Design review of a minibinder against a Burkholderiales acyl-CoA thioesterase

The target is an acyl-CoA thioesterase from Burkholderiales. The site combines a largely hydrophobic strand, a neighboring helix and the loops around them. All structures and effects described here come from computation, and none was measured experimentally.

Target sequence: MTNTPTADAAEAQELVLRVIPMPADTHLGDQVAGSWMLSKLDSAGSVLPMRITRARVVLVGIEKLAFTQPVKTGDLVSFYAKLLRVGSTSVSVRVRALTERRGSNGSATQVTEAVMTYVAIDEQGAPVPVARAP

Starting binder, 64 residues: GFEEEISEAFREASEVFMRKLKGVKTRKEFEKVREAYEKFMEEIMEEFMEYMAKEDERRKRLLH

This is the structural model for those sequences.
């Protein structure tokens, strides 16, 4: 039993997506495809911006993308988001992906991190000001 | 290094997208601009993941 919280527990981040990649999600052996990873990062990254803006959002930037270990089929992959900035027209979030390998004791290892920026758009796709939820 | 080149490619693609997005007048224009952006971003991510797969394989061989 652990009595000491970790530094990660203090970061005020939110679990926004949890998935297990399947064999169809790979190109090279058992590692997930890049298109899969981009899709999941985008899905995870859009959650907080959609809530905040109450609007459709579109990804307009990825920064500080880091990949430290491969993501493989059968891994339990958890995506966490932390709000970084709410600007007048954009919202930036930090997205982290952690994996739990099949057969592990439930230990999670961070495998990916990125800063993702979204803008709110109208029905025509033009950027609109961010409206904060009450 | 290669990771820095990937970061620059993402940045450049996103700067171009933002400039075009600000000029969009119709949904049709938006979809064309977004589709082009998404295809380019997918290509960058595929190159990144291919690089990472090769580095992981090299790391595994060094442990043996």
């Amino acid at each position: 039993m652990t009595n000491t919280p970790t530094a990660d527990a203090a970061e005020a981040q939110e679990l926004v997506l949890r998935v297990i990649p399947m064999p169809a999600d790979t190109h090279l052996g058992d590692q997930v495809a890049g298109s899969w990873m981009l899709s999941k990062l985008d899905s995870a990254g859009s959650v907080l911006p959609m809530r905040i803006t109450r609007a459709r959002v579109v990804l307009v930037g990825i920064e500080k993308l880091a990949f430290t270990q491969p993501v493989k089929t059968g891994d339990l992959v958890s995506f966490y988001a932390k709000l970084l900035r709410v600007g007048s027209t954009s919202v930036s979030v930090r997205v982290r992906a952690l994996t739990e390998r099949r057969g592990s004791n439930g230990s999670a290892t961070q495998v990916t991190e990125a800063v993702m920026t979204y803008v709110a758009i109208d029905e025509q796709g033009a950027p609109v000001p961010v409206a904060r939820a009450p | 290094g290669f990771e820095e080149e990937i970061s620059e490619a993402f940045r450049e693609a996103s700067e171009v997208f933002m400039r075009k997005l600000k000029g969009v007048k119709t949904r049709k224009e938006f979809e064309k601009v977004r589709e082009a952006y998404e295809k380019f971003m997918e290509e960058i991510m595929e190159e990144f993941m291919e690089y990472m797969a090769k580095e992981d394989e090299r790391r595994k061989r060094l442990l043996h």

The binder's first helix lies along target V58 to L65 and reaches target P127. Its second runs from the target's G125 loop, past target L38 and G34, to target F67 and P70. Every mutation is in the binder, and each mutant is made from, and compared with, the best design so far.

The first mutant is L21S, in the first helix, where the leucine rests against target P127. Predicted affinity is sharply down. Serine keeps no stable contact, and a new salt bridge between binder E31 and target R56 does not compensate. A small polar side chain probably leaves the proline's nonpolar ring uncovered.

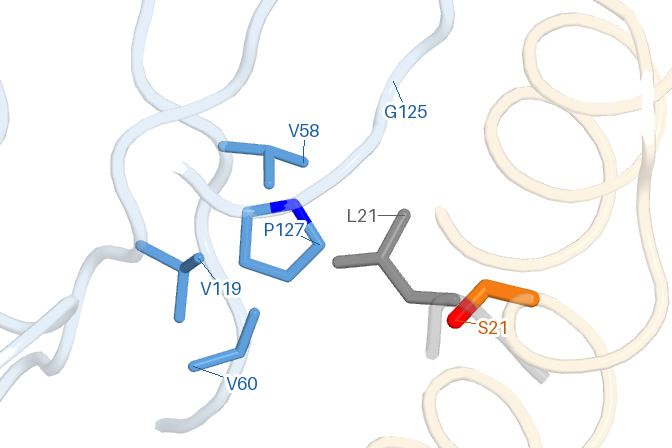
L21S, with the old side chain in gray, the new one in orange and target residues, including V119 and P127, in blue. Only one of the repeated predictions is pictured each time, with dashes for its possible hydrogen bonds; the discussion ignores those that don't recur across predictions.

S7E changes a first-helix serine that has no consistent contact with the target. With this mutation, predicted affinity climbs. Glutamate hydrogen bonds to the backbone of target K64 and L65, probably because it can reach amide groups too distant for serine. S7E is carried forward.

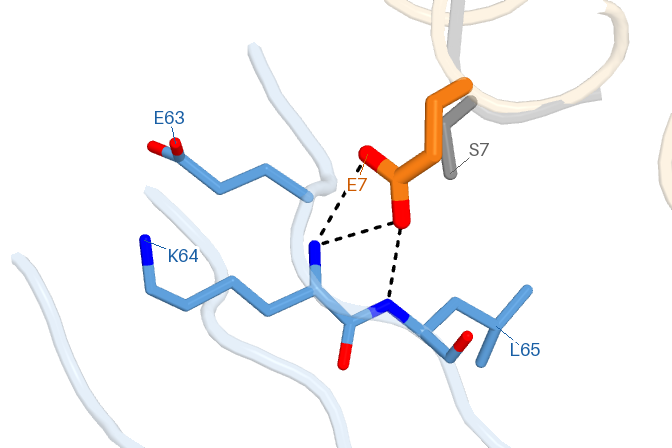
S7E beside target E63, K64 and L65.

R27L/E46D alters the second helix. Binder R27 sits near the similarly charged target R56, while binder E46 contacts target H27 and G34 and hydrogen bonds to the latter's backbone. Relative to the S7E design, computed affinity decreases. Leucine only grazes the target, aspartate bonds to the backbone of target G34 and S35 but leaves H27, and binder M45 loses target M37. Lost packing may outweigh any relief of repulsion, though neither mutation can be singled out.

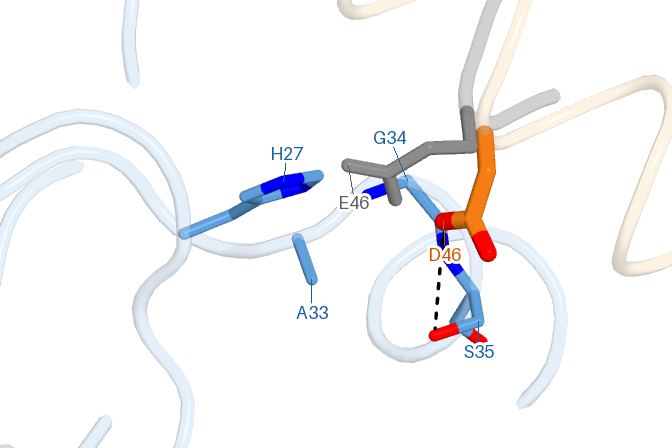
E46D with target H27, G34 and S35.

F48T replaces a second-helix ring lying against target L65 and F67. Binding is predicted to be weaker than for the best design so far. Threonine keeps only target F67, binder R34 loses target V58, and binder M49 loses target V32 and A33. In this background, the ring may help seat the whole helix.

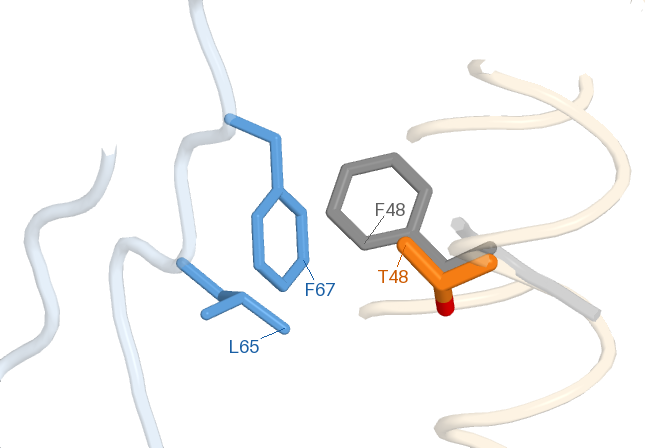
F48T next to target L65 and F67.

F30S/M45H changes two second-helix residues. Binder F30 touches target V58, I121 and G125, and binder M45 touches target G34, M37, L38, L65 and F67. The mutant is predicted to be a far weaker binder. It cannot be placed reliably on the target, so its contacts are unknown. Making two hydrophobic contact points more polar at once is a plausible cause.

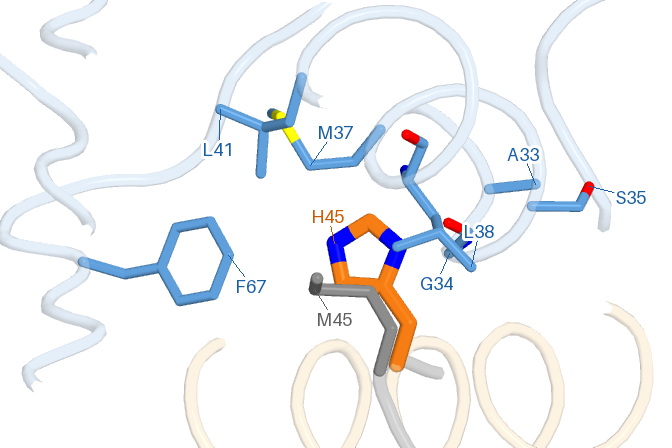
M45H, overlaid on the earlier design's pose, with target M37, L38 and F67.

In F17Y/E46Q, the first-helix phenylalanine covers target V58 and V60, and the glutamate meets target H27 and G34. Predicted affinity is down. Glutamine preserves the glutamate's contacts, including the backbone hydrogen bond, while tyrosine retains only target V60. The added hydroxyl may fit the valine pair less well, but the loss cannot be assigned to either mutation alone.

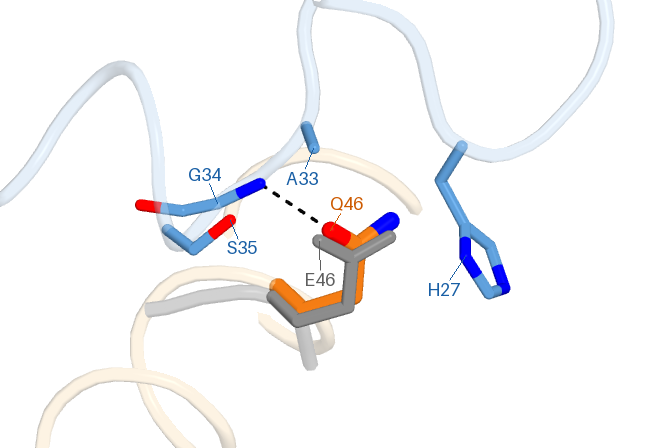
E46Q near target H27, G34 and S35.

F30I/D56N changes the ring that contacts target V58, I121 and G125, along with an aspartate late in the second helix that touches target P70. With both in place, modelled affinity falls steeply. Isoleucine reaches only target G125 and A126, and asparagine just brushes target T68 and P70. Binder S14 and Y37 gain strand contacts without rescuing the design. Isoleucine probably cannot span strand and loop as the ring does, although D56N may contribute.

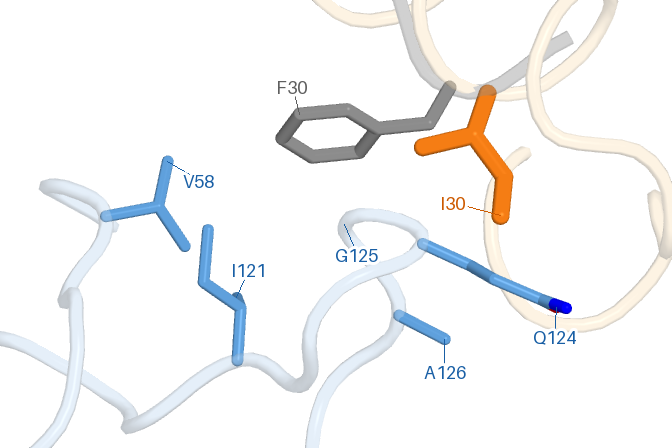
F30I with target V58, I121, G125 and A126.

V24R lies in the loop between the binder's helices, where valine lightly touches target Q124, G125 and A126. Computed affinity following this mutation decreases greatly. Arginine finds no lasting partner. Binder R34 loses target V58, while binder E31 gains a salt bridge to target R56 and binder Y37 a hydrogen bond to the backbone of target L59. These shifts suggest altered seating but do not explain so large a loss.

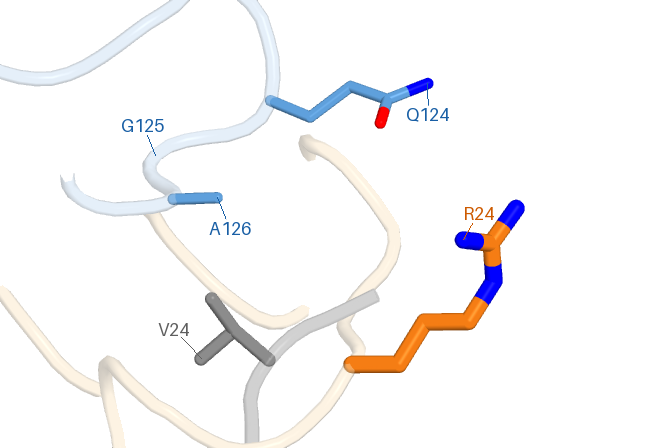
V24R beside target Q124, G125 and A126.

K25I/E46S replaces a loop lysine that grazes target Q124 and the glutamate that meets target H27 and G34. Binding is expected to be far weaker than for the best design so far. No dependable bound arrangement emerges. Serine may be too short to supply the glutamate's contacts, or isoleucine may disturb the binder's loop.

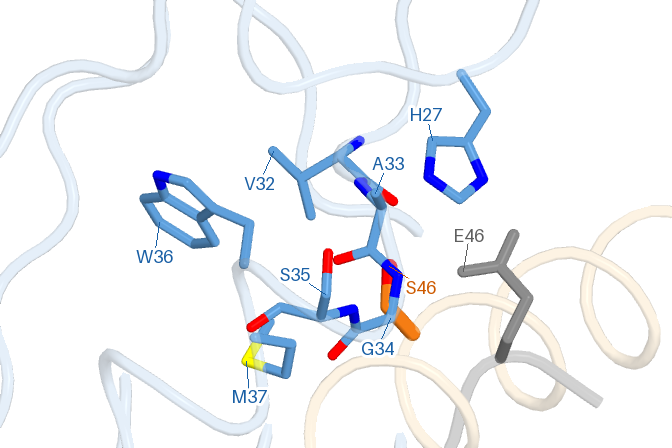
E46S, superposed on the earlier design's pose, with target H27, G34 and S35.

F10L/F17Y changes two first-helix rings, the first on target L65 and the second on target V58 and V60. The mutant is predicted to be about as effective a binder and is not kept. Leucine holds target L65, tyrosine again loses target V58, and binder M41 and M45 gain target L38 and L41, respectively. Tyrosine is therefore tolerable in this pairing, perhaps because the added packing offsets its lost contact.

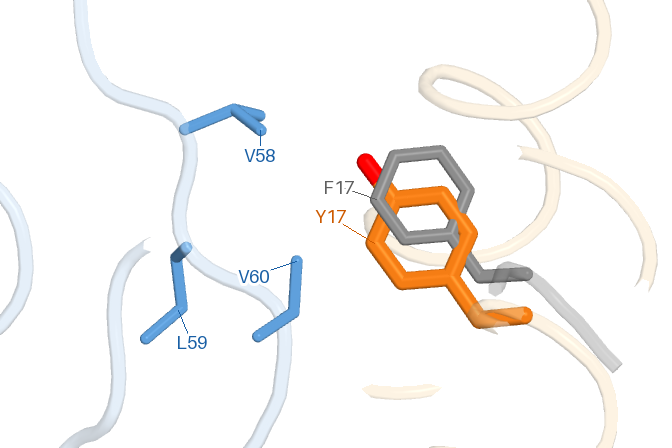
F17Y against target V58, L59 and V60.

K25E reverses the charge of the loop lysine that skims target Q124. Predicted affinity is down. Glutamate makes the same marginal contact, binder S14 and Y37 gain strand contacts, and binder R34 loses target V58. The contacts give no clear explanation.

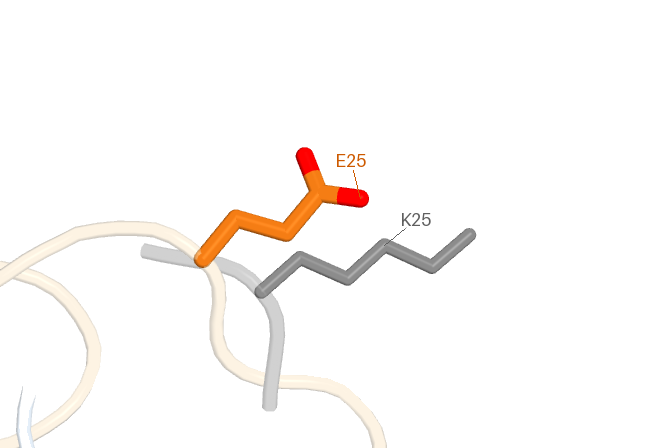
K25E, with no target residue close enough to be drawn.

Y37H/M45V sits in the middle of the second helix. The tyrosine only brushes target L59, V60 and G61, while the methionine spreads over target G34, M37, L38, L65 and F67. With these mutations, predicted affinity rises. Histidine hydrogen bonds to the backbone of target L59 and V60, valine keeps target G34, M37 and L38, and binder M41 gains target L59. The smaller side chains may let the helix settle against the strand and satisfy its exposed polar groups, though their separate shares are unknown. Both mutations join S7E in the best design so far.

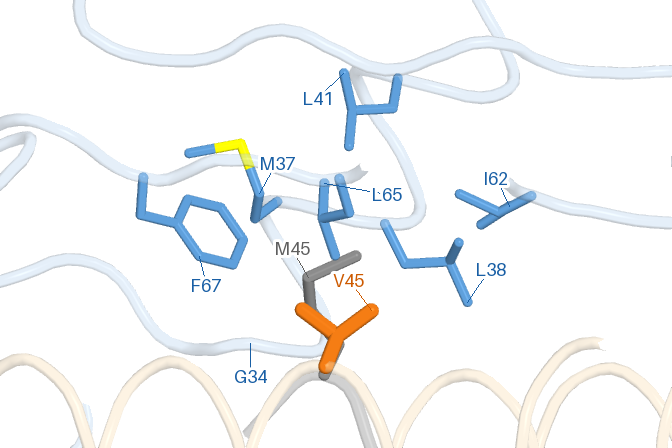
M45V among target G34, M37, L38, L65 and F67.

M41L replaces the second-helix methionine that now touches target L38 and L59. Relative to S7E/Y37H/M45V, computed affinity is maintained. Leucine contacts the same two residues, suggesting that either nonpolar side chain can fill this space. The design retains methionine.

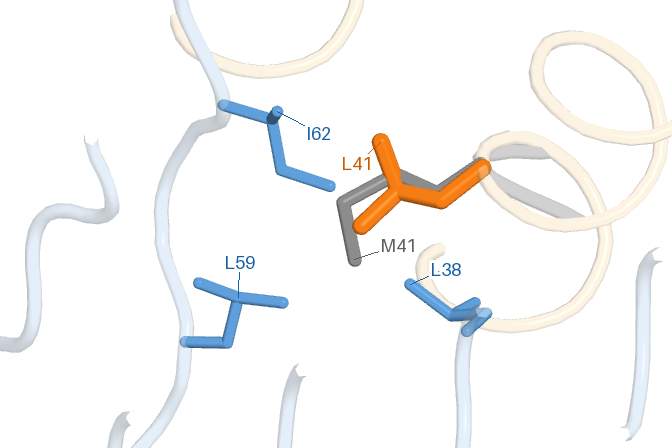
M41L with target L38, L59 and I62.

V24R is next made in this new background, where the valine still grazes target Q124 to A126. Predicted binding is on par with that of the best design so far. Arginine again has no stable contact. Binder K25 gains target G125, binder F30 trades target V58 for Q124, binder R27 moves away from target R56, and binder H37 loses its bond to target L59. The earlier penalty thus seems to depend on the surrounding interface. The mutation is not adopted.

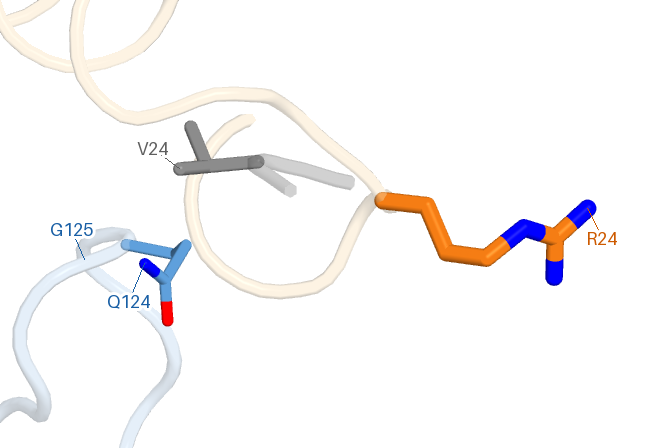
V24R near target Q124 and G125.

M18L/M49E changes one methionine in each helix. Binder M18 touches target V60 and V119, and binder M49 lies among target Q31, V32, A33, M37 and F67. The mutant is modelled as a much weaker binder, with no trustworthy placement on the target. Burying a charge in the mostly nonpolar surroundings of binder position 49 is a likely cost, but an effect of M18L cannot be excluded.

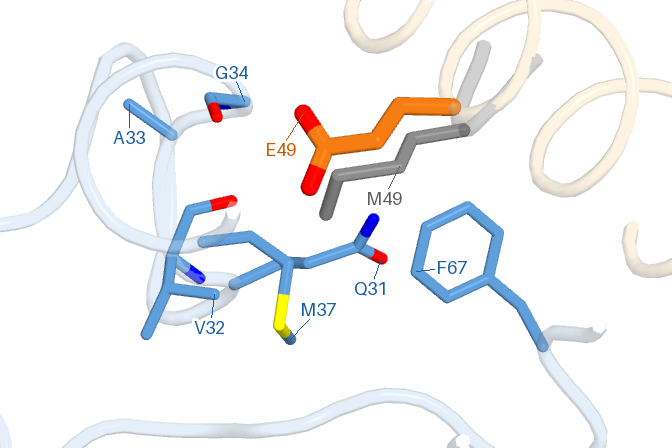
M49E, laid onto the earlier design's pose, with target Q31, V32, A33, M37 and F67.

V24R/D56R replaces two binder residues with only glancing contacts, the valine at the target's G125 loop and the aspartate at target P70. Predicted affinity is flat. Binder R24 remains unpartnered, while binder R56 hydrogen bonds to target Q31 and lies against target P70. Among other shifts, binder F30 loses target V58, binder M49 loses target A33, and binder R34 approaches the target's own R56. Gains and losses may cancel, and the pair is not kept.

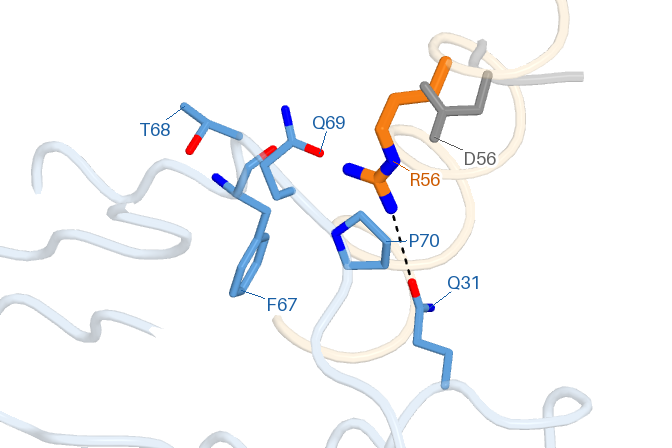
D56R beside target Q31, F67 and P70.

E46Q/F48T changes the glutamate that hydrogen bonds to target H27 and G34 and the ring on target L65 and F67. With both made, predicted affinity is preserved. Glutamine loses target H27 but keeps the backbone bond to G34. Threonine now touches both target L65 and F67, which may explain why the earlier cost of F48T does not recur. Neither mutation is carried forward.

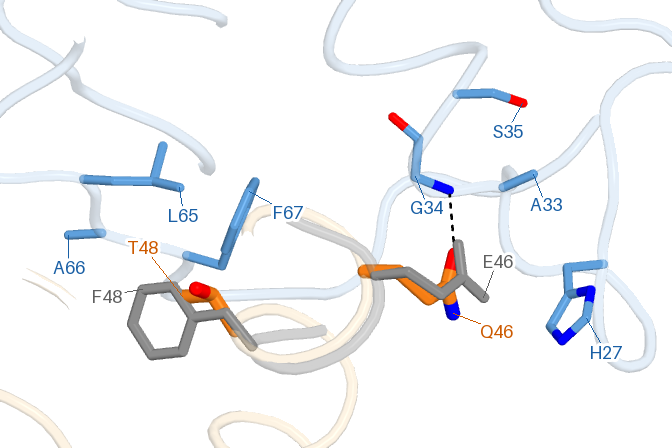
E46Q/F48T with target H27, G34, L65 and F67.

The best design overall is S7E/Y37H/M45V, which has a confidently modelled interface and is predicted to bind more strongly than the starting binder.

Final sequence: GFEEEIEEAFREASEVFMRKLKGVKTRKEFEKVREAHEKFMEEIVEEFMEYMAKEDERRKRLLH

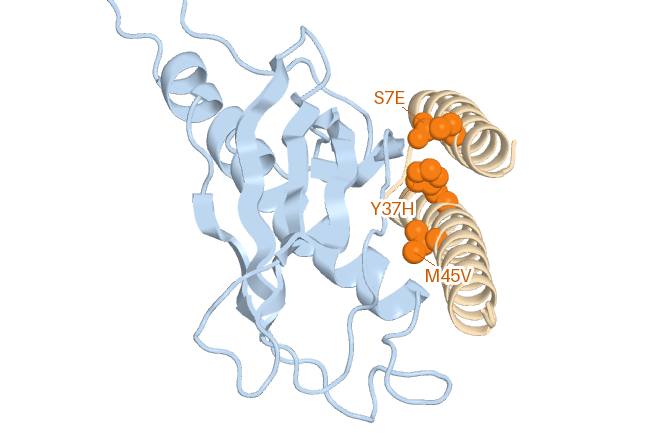
The final complex, with the target in pale blue, the binder in pale orange and the side chains that differ from the start as orange spheres.

The predictions favor a hydrophobic binder face supported by hydrogen bonds to the target's backbone. Glutamate at binder position 7, reaching target K64, is the only gain traced to a single mutation. Histidine at binder position 37, bonding to target L59 and V60, is favored together with a compact valine at 45. At binder position 46, glutamate or glutamine can bond to target G34, whereas the shorter aspartate and serine appear only in double mutants with weaker predicted binding.

The modelled packing rests on binder F10, F17 and M18 along the target strand, binder L21 on target P127, binder F30 between target V58 and I121, and binder M41, V45 and M49 around the target helix. Nonpolar side chains are favored throughout this group, with room for leucine at 41 and for F10L/F17Y as a pair. The predictions argue against serine at binder position 21 and glutamate at 25 and, less directly because the evidence comes from double mutants, against a smaller residue at 30, histidine at 45 or an acid at 49. Binder V24 and F48 remain the safer choices, since their replacements are tolerated only in designs that also carry Y37H/M45V.